The starting design is a 122-residue nanobody (VHH) modelled against the molybdopterin synthase sulfur carrier subunit from Planctomycetota.

Target sequence: MQDNAMQIDPTPLARGNATLRISLFAGMADLAGCRAVEIEWAGGSVALLRSSLAAALPAIEPLLGRSAVAVGGVYATNEATVPCDAEVAIIPPVSGG

Starting design: QVQLQESGGGLVQAGGSLRLSCAVSGSISSINILGWYRQAPGKQREFVASITSGGTTYYRDSVKGRFTISRDNAKNTVYLQMNSLKPEDTAVYYCNAIARLVDDDNLLREYWGQGTQVTVSS

Structure prediction before any mutation:
């Protein structure tokens, strides 16, 4: 469950925003039942991306907060920006997966 | 192609009820999640409720106890029963689906409807 921030978004829903492809690895893929998910994404922080993913795929929410987010192949903080054309991966903390 | 069609929006007085429906059509093999988001003018789109194929439900805290989500898997349709409506529930309500297409094995995709207006007058 998530509550969105009180930000003003000038971009209307369904205007053909970029589709962000998010790769899911190891236990994250197992929870999601897929190796990738594509969501509409107009840009925003890693924190917003986590909230969006938790809403889209509630099954991954318990592991998502402990998982790393890589943007363009580099681990990113929750405050980092995820552009609409980013390369994104979710990497859970447990190796060997 | 996948299409989501909302219906059931309208104008209602505070304390009233509305039932939204959304039908999903297209070349889909499974629908993992069906849900509703809403967007008021000048605000960001916010999550309202969702339901998994297995029937597990999730609600935004501010609507819990007032709204009930349900789905009919045979019809690929999701419903949102909205009771005890308040003026702050006024928004365009968007149907959302996370689904797997018949020709994609390992990819889930998000789909959106065009929205239905809900207006709650005081």
């Amino acid at each position: 469950m998530q509550d969105n921030a009180m930000q003003i978004d000038p971009t209307p829903l369904a205007r053909g925003n970029a589709t962000l492809r998010i790769s899911l690895f190891a236990g994250m893929a197992d929870l999601a039942g897929c190796r990738a998910v594509e969501i509409e994404w107009a840009g925003g922080s890693v924190a917003l991306l986590r909230s969006s993913l938790a809403a889209a795929l509630p099954a991954i929410e318990p592991l998502l907060g402990r998982s790393a987010v890589a943007v363009g192949g580099v681990y990113a903080t929750n405050e980092a920006t995820v552009p609409c054309d980013a390369e994104v991966a979710i990497i859970p903390p447990v190796s060997g997966g | 192609q996948v299409q989501l069609q909302e219906s059931g929006g309208g104008l209602v007085q505070a304390g009233g009820s509305l039932r939204l429906s959304c039908a999903v059509s297209g070349s889909i093999s499974s629908i993992n999640i069906l849900g509703w988001y809403r967007q008021a003018p000048g605000k960001q789109r916010e999550f309202v409720a969702s339901i998994t194929s297995g029937g597990t439900t999730y609600y935004r805290d501010s609507v819990k106890g007032r709204f009930t989500i349900s789905r009919d898997n045979a019809k690929n349709t999701v419903y949102l029963q909205m009771n005890s409506l308040k003026p702050e529930d006024t928004a365009v309500y968007y149907c959302n689906a996370i689904a797997r297409l018949v020709d994609d094995d390992n990819l889930l995709r998000e789909y959106w409807g065009q929205g239905t207006q809900v207006t709650v007058s005081s």

With each chain numbered sequentially, the binder's CDR3 residues N106 to E110 lie along target residues R35 to E40, pairing backbone to backbone with a strand. Nearby, binder residues F47, I98, I33 and Y58 cover a helical target patch formed by A55, A56 and P58. All structures and changes in binding here come from computation, not measurement.

## Trial 1

Q: Does L107->K in CDR3 tend to improve or spoil binding?

A: It is predicted to spoil it badly. The leucine rests against the target's R21, A36, V37 and E38, whereas the lysine variant cannot be placed reliably. A positive charge beside R21 may be unwelcome.

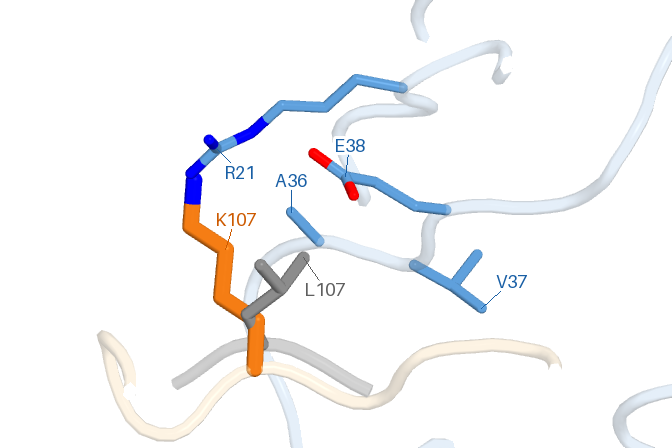
L107->K overlaid on the earlier pose, with the old side chain gray, the new one orange and target residues R21, A36, V37 and E38 blue. Dashes in these pictures mark polar contacts in a single prediction; the text goes by what most predictions agree on, which may be fewer bonds.

## Trial 2

Q: Does Y58->R in CDR2 weaken or strengthen the binder's grip?

A: Neither: the modelled grip is essentially unchanged, and tyrosine stays. Arginine also lies against the target's P58, probably through its hydrocarbon stem, although the binder shifts and its F47 leaves the target's A55.

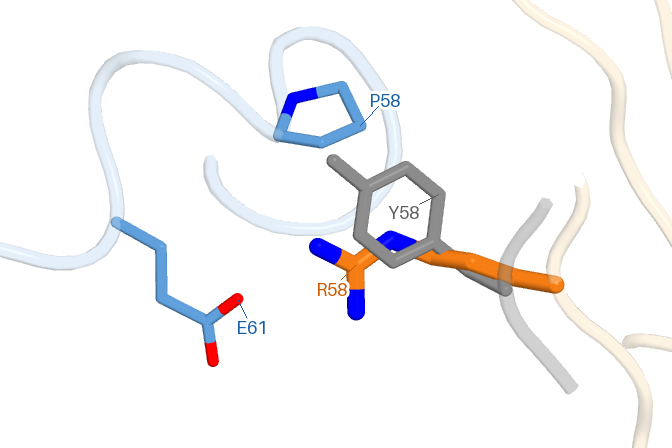
Y58->R with target residues P58 and E61.

## Trial 3

Q: Is the Y58->F variant worse at binding than the running best?

A: Yes, it is predicted to be worse. Both rings touch the target's P58, so the contacts do not explain the loss. Since arginine is tolerated, a polar tip may matter here.

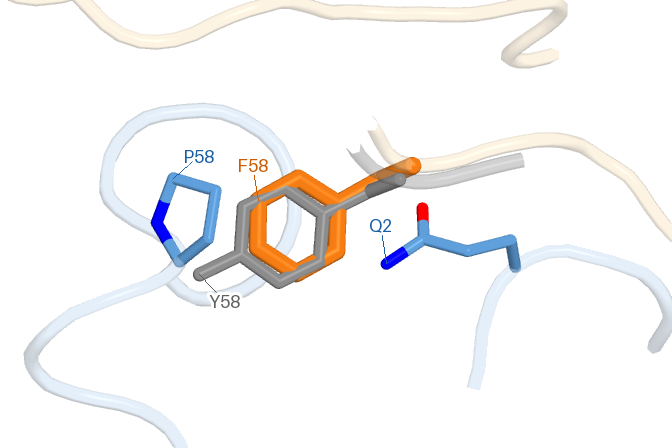
Y58->F with target residues Q2 and P58.

## Trial 4

Q: Does E110->Y in CDR3 weaken or strengthen the association?

A: It greatly weakens the computed association. The glutamate pairs its backbone with the target's E38, touches I39 and hydrogen-bonds to the E40 backbone. With tyrosine no dependable arrangement emerges, perhaps because the ring is too bulky.

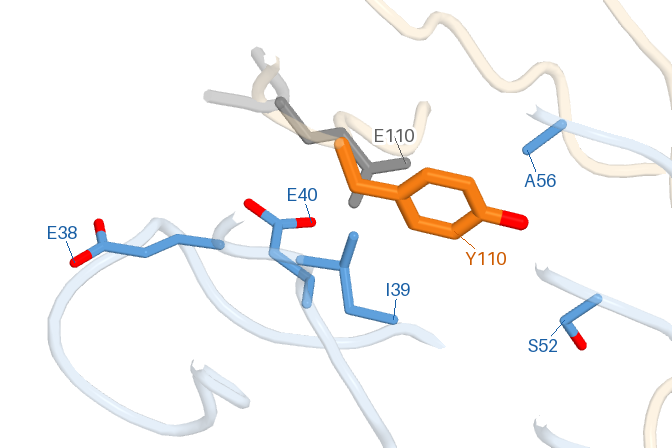
E110->Y with target residues E38, I39 and E40.

## Trial 5

Q: What happens to affinity when L108->I is introduced into CDR3?

A: Predicted affinity falls. Isoleucine keeps the contact with the target's C34 and the backbone bonds to A36 and E38, but loses V37. The binder shifts, separating its F47 from the target's A55. Branching close to the backbone may fit poorly here.

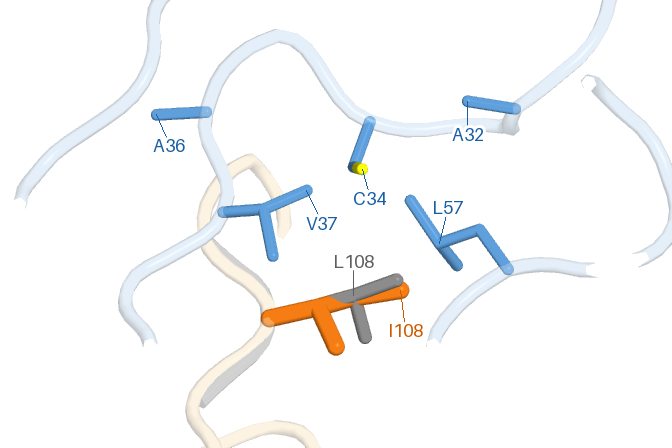
L108->I with target residues C34, A36 and V37.

## Trial 6

Q: Does L108->M tend to improve or spoil binding?

A: It improves predicted binding and becomes the running best. In a shifted pose, methionine holds the target's C34, A36 and E38 and loses V37, just as isoleucine does. These contacts cannot separate the two, but a flexible, unbranched chain may settle more comfortably.

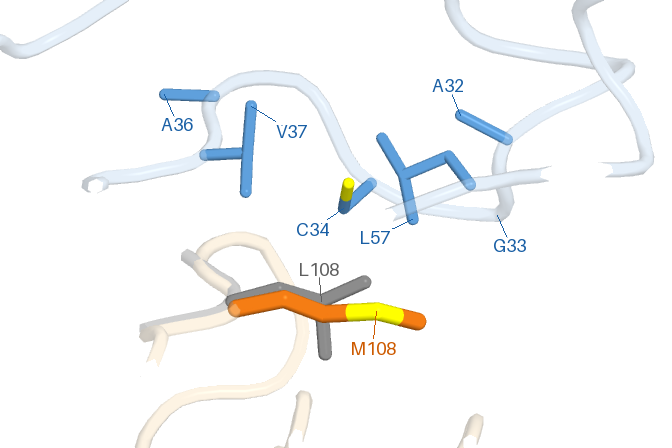
L108->M with target residues C34, A36, V37 and L57.

## Trial 7

Q: Does R100->L in CDR3 weaken or strengthen the grip?

A: It weakens the modelled grip. Arginine hydrogen-bonds to the backbone of the target's G33, which a leucine side chain cannot do, and this probably contributes. Elsewhere, binder M108 gains target V37, while binder R45 loses a contact with target L13.

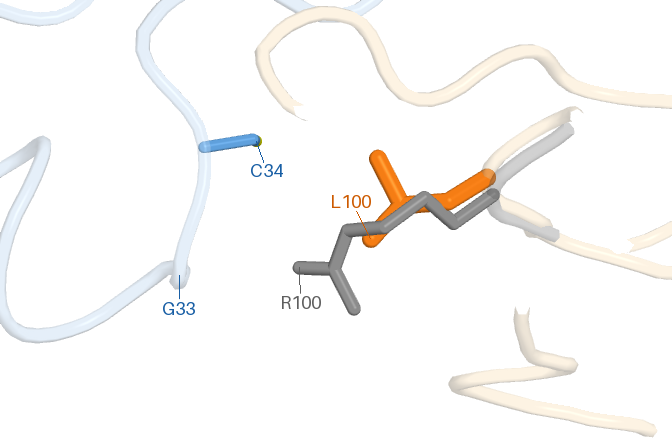
R100->L with target residues G33 and C34.

## Trial 8

Q: Is Y58->S/N106->S/E110->N worse at binding than the running best?

A: Yes, it is predicted to be far worse, with no trustworthy placement. The mutations alter residues that touch the target's P58, pair with R35 and A36, and hold E38 to E40, respectively. This trial cannot assign the blame to any one of them.

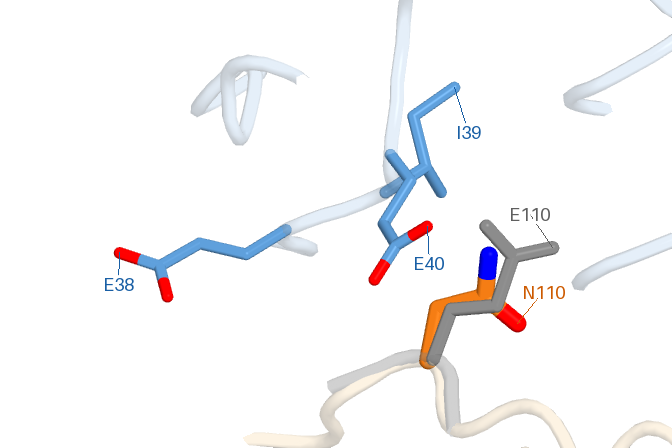
E110->N overlaid on the earlier pose, with target residues E38, I39 and E40.

## Trial 9

Q: Does E110->D weaken or strengthen the association?

A: It weakens the computed association. Aspartate retains the contacts with the target's E38, I39 and E40, and a shift brings binder Y37 onto target A55. The contacts leave the decline unexplained, though the shorter chain may hold its charge awkwardly near this acidic strand.

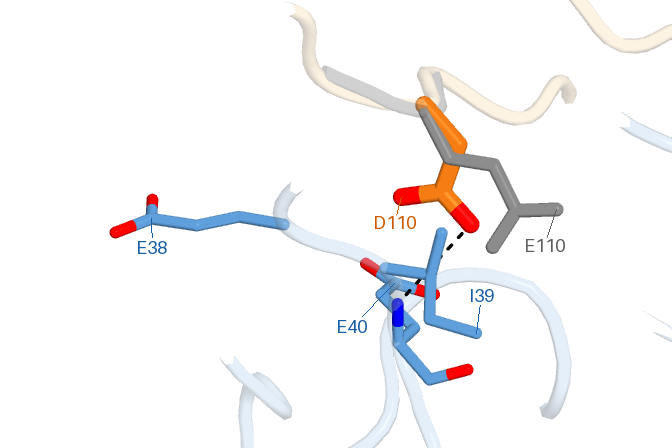
E110->D with target residues E38, I39 and E40.

## Trial 10

Q: What happens to affinity when I98->F is introduced into CDR3?

A: Predicted affinity falls sharply. Isoleucine touches the target's A56, while phenylalanine also reaches V37, I39 and L57. The binder moves, and its R45 leaves the target's L13. The added contacts may reflect crowding more than a good fit.

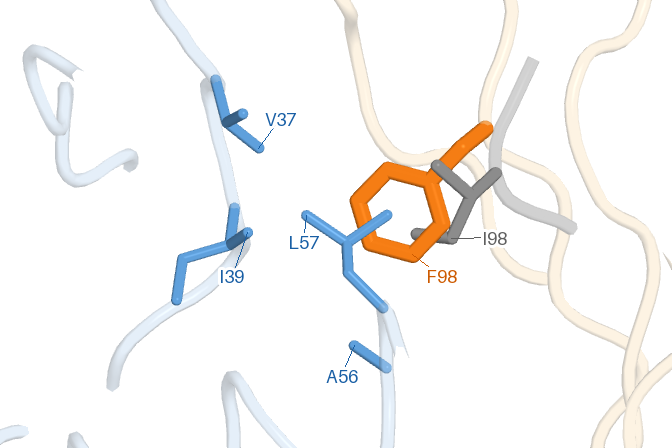
I98->F with target residues V37, I39, A56 and L57.

## Trial 11

Q: Does E110->Q tend to improve or spoil binding?

A: It is predicted to improve it, and joins M108 in the running best. Glutamine preserves the contacts with the target's E38, I39 and E40, though the pose shifts and binder R45 leaves target L13. Keeping glutamate's length without its charge plausibly eases repulsion from the target's E38 and E40.

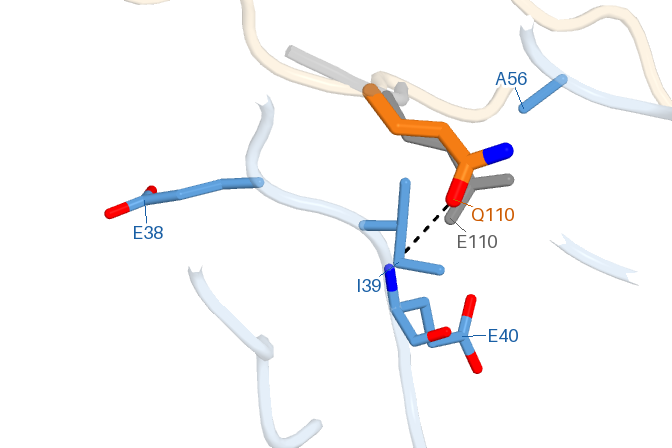
E110->Q with target residues E38, I39, E40 and A56.

## Trial 12

Q: Does L107->V weaken or strengthen the grip?

A: Neither: the modelled grip is about the same, so the running best stands. Valine, also nonpolar, still meets the target's A36, V37 and E38. Binder M108 gains target L57, while binder N106 lets go of target R35 and A36, changes that may offset each other.

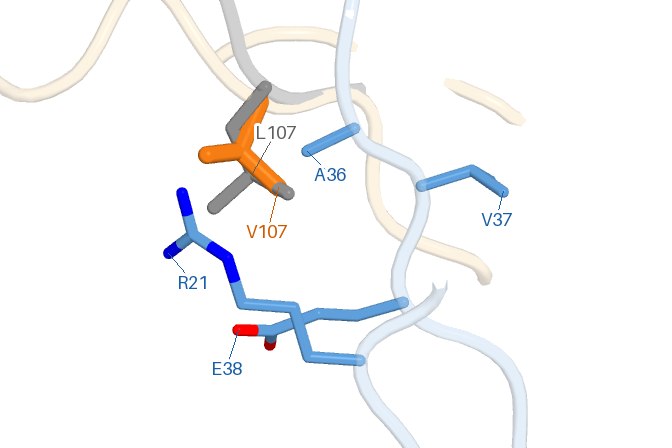
L107->V with target residues R21, A36, V37 and E38.

## Trial 13

Q: Is L107->V/R109->K/Q110->R worse at binding than the running best?

A: Yes, predicted binding is far worse. R110 adds salt bridges to the target's D9 and E40 and a hydrogen bond to T11. However, K109 lacks arginine's salt bridge to target E38, V107 loses target V37, and the shifted binder gives up the bridge from its R45 to target E40. The new charge pairs apparently fail to cover the losses, though no single culprit is isolated.

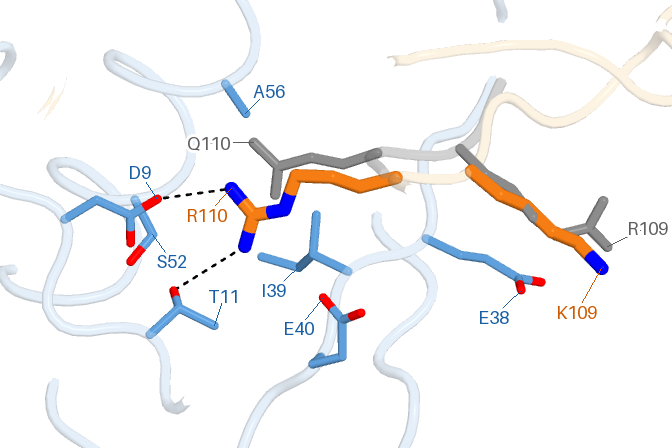
Q110->R and R109->K with target residues D9, T11, E38 and E40.

## Trial 14

Q: Does I98->S weaken or strengthen the association?

A: It severely weakens the computed association, leaving the binder's position uncertain. Small, polar serine presumably cannot replace isoleucine's packing against the target's A56. Together with the phenylalanine result, this suggests a site suited to a medium-sized nonpolar side chain.

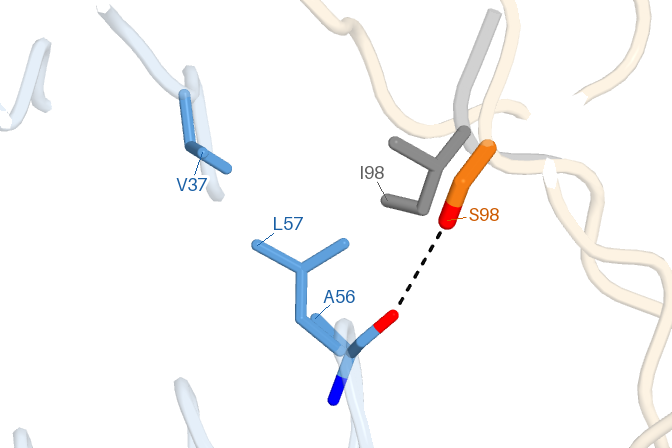
I98->S with target residues V37, A56 and L57.

## Trial 15

Q: What happens to affinity when N106->S is introduced?

A: Predicted affinity holds steady, and the running best is unchanged. Serine keeps the backbone bonds to the target's R35 and A36 but stops packing against R35, and binder I33 shifts off target P58. The backbone seems to do most of the work here.

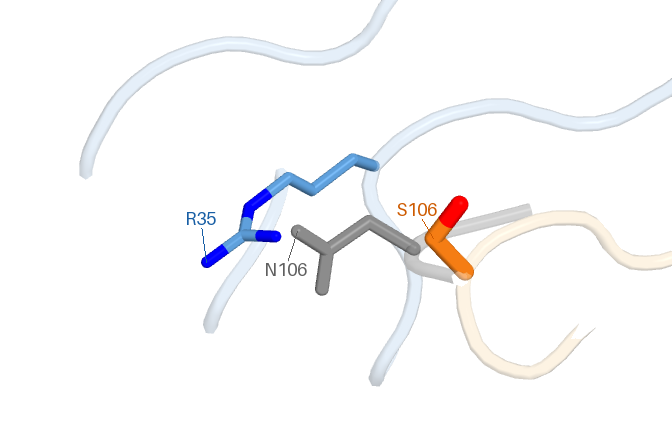
N106->S with target residue R35.

## Trial 16

Q: Does D105->P/N106->S/L107->V in CDR3 tend to improve or spoil binding?

A: It improves predicted binding, and all three mutations enter the running best. Neither aspartate nor proline at 105 touches the target steadily. S106 trades the backbone bond to target A36 for another hydrogen bond to R35, and V107 exchanges target V37 for R21. As the pose shifts, binder D104 forms a salt bridge with target R35, and binder I33 moves from target P58 to L57. The serine and valine are each neutral alone, so proline may help shape the loop, or the three may act together.

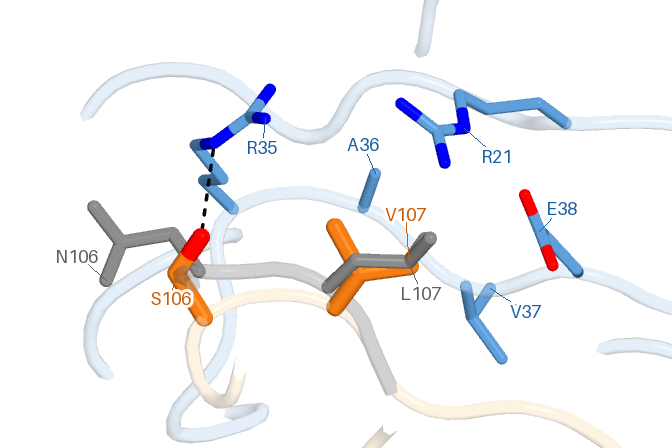
L107->V and N106->S with target residues R21, R35, A36, V37 and E38.

## Trial 17

Q: Does R109->N in CDR3 weaken or strengthen the grip?

A: It greatly weakens the modelled grip, and no convincing complex forms. Arginine lies against the target's E38 and makes a salt bridge with it. Asparagine lacks the charge, and probably the reach, to take over.

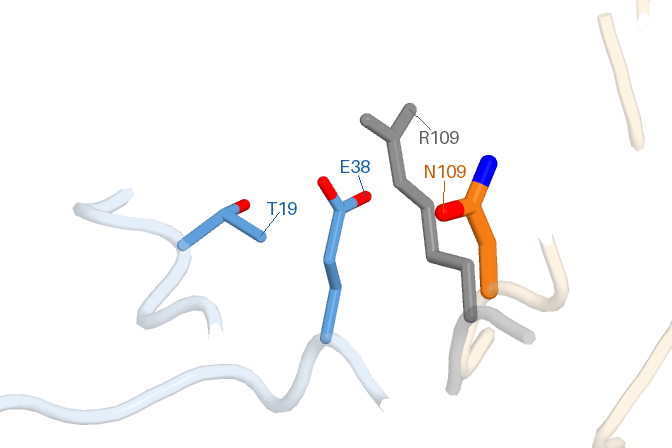
R109->N overlaid on the earlier pose, with target residues T19 and E38.

## What this target wants

The best design overall carries D105->P/N106->S/L107->V/L108->M/E110->Q and is predicted to bind far better than the start.

Final design: QVQLQESGGGLVQAGGSLRLSCAVSGSISSINILGWYRQAPGKQREFVASITSGGTTYYRDSVKGRFTISRDNAKNTVYLQMNSLKPEDTAVYYCNAIARLVDDPSVMRQYWGQGTQVTVSS

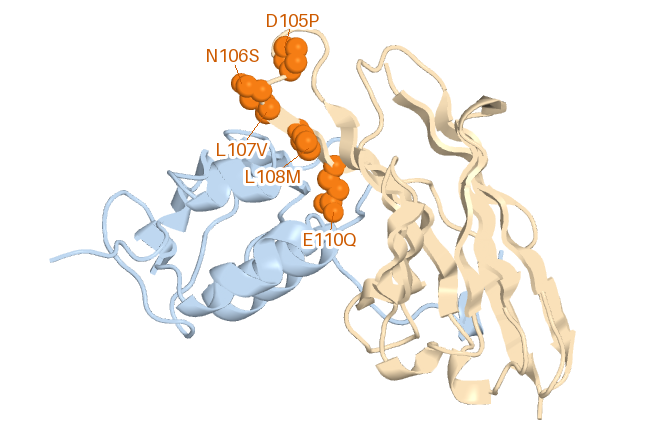
The final complex, with the target pale blue, the binder pale orange and side chains that differ from the start as orange spheres.

The predictions favor a CDR3 whose backbone pairs with target residues R35 to E38. Along it, the binder does best with flexible methionine at 108, arginine at 109 facing target E38, and neutral glutamine at 110. Position 107 suits leucine or valine, and the combination of P105, S106 and V107 adds a further gain. Around this core, the predictions favor isoleucine at 98 against target A56, arginine at 100 for the target's G33 backbone, and tyrosine or arginine at 58 over target P58.

They disfavor lysine at 107, isoleucine at 108, asparagine at 109, aspartate or tyrosine at 110, leucine at 100, phenylalanine at 58, and a bulky ring or small polar group at 98. Extra contacts alone do not ensure better predicted binding.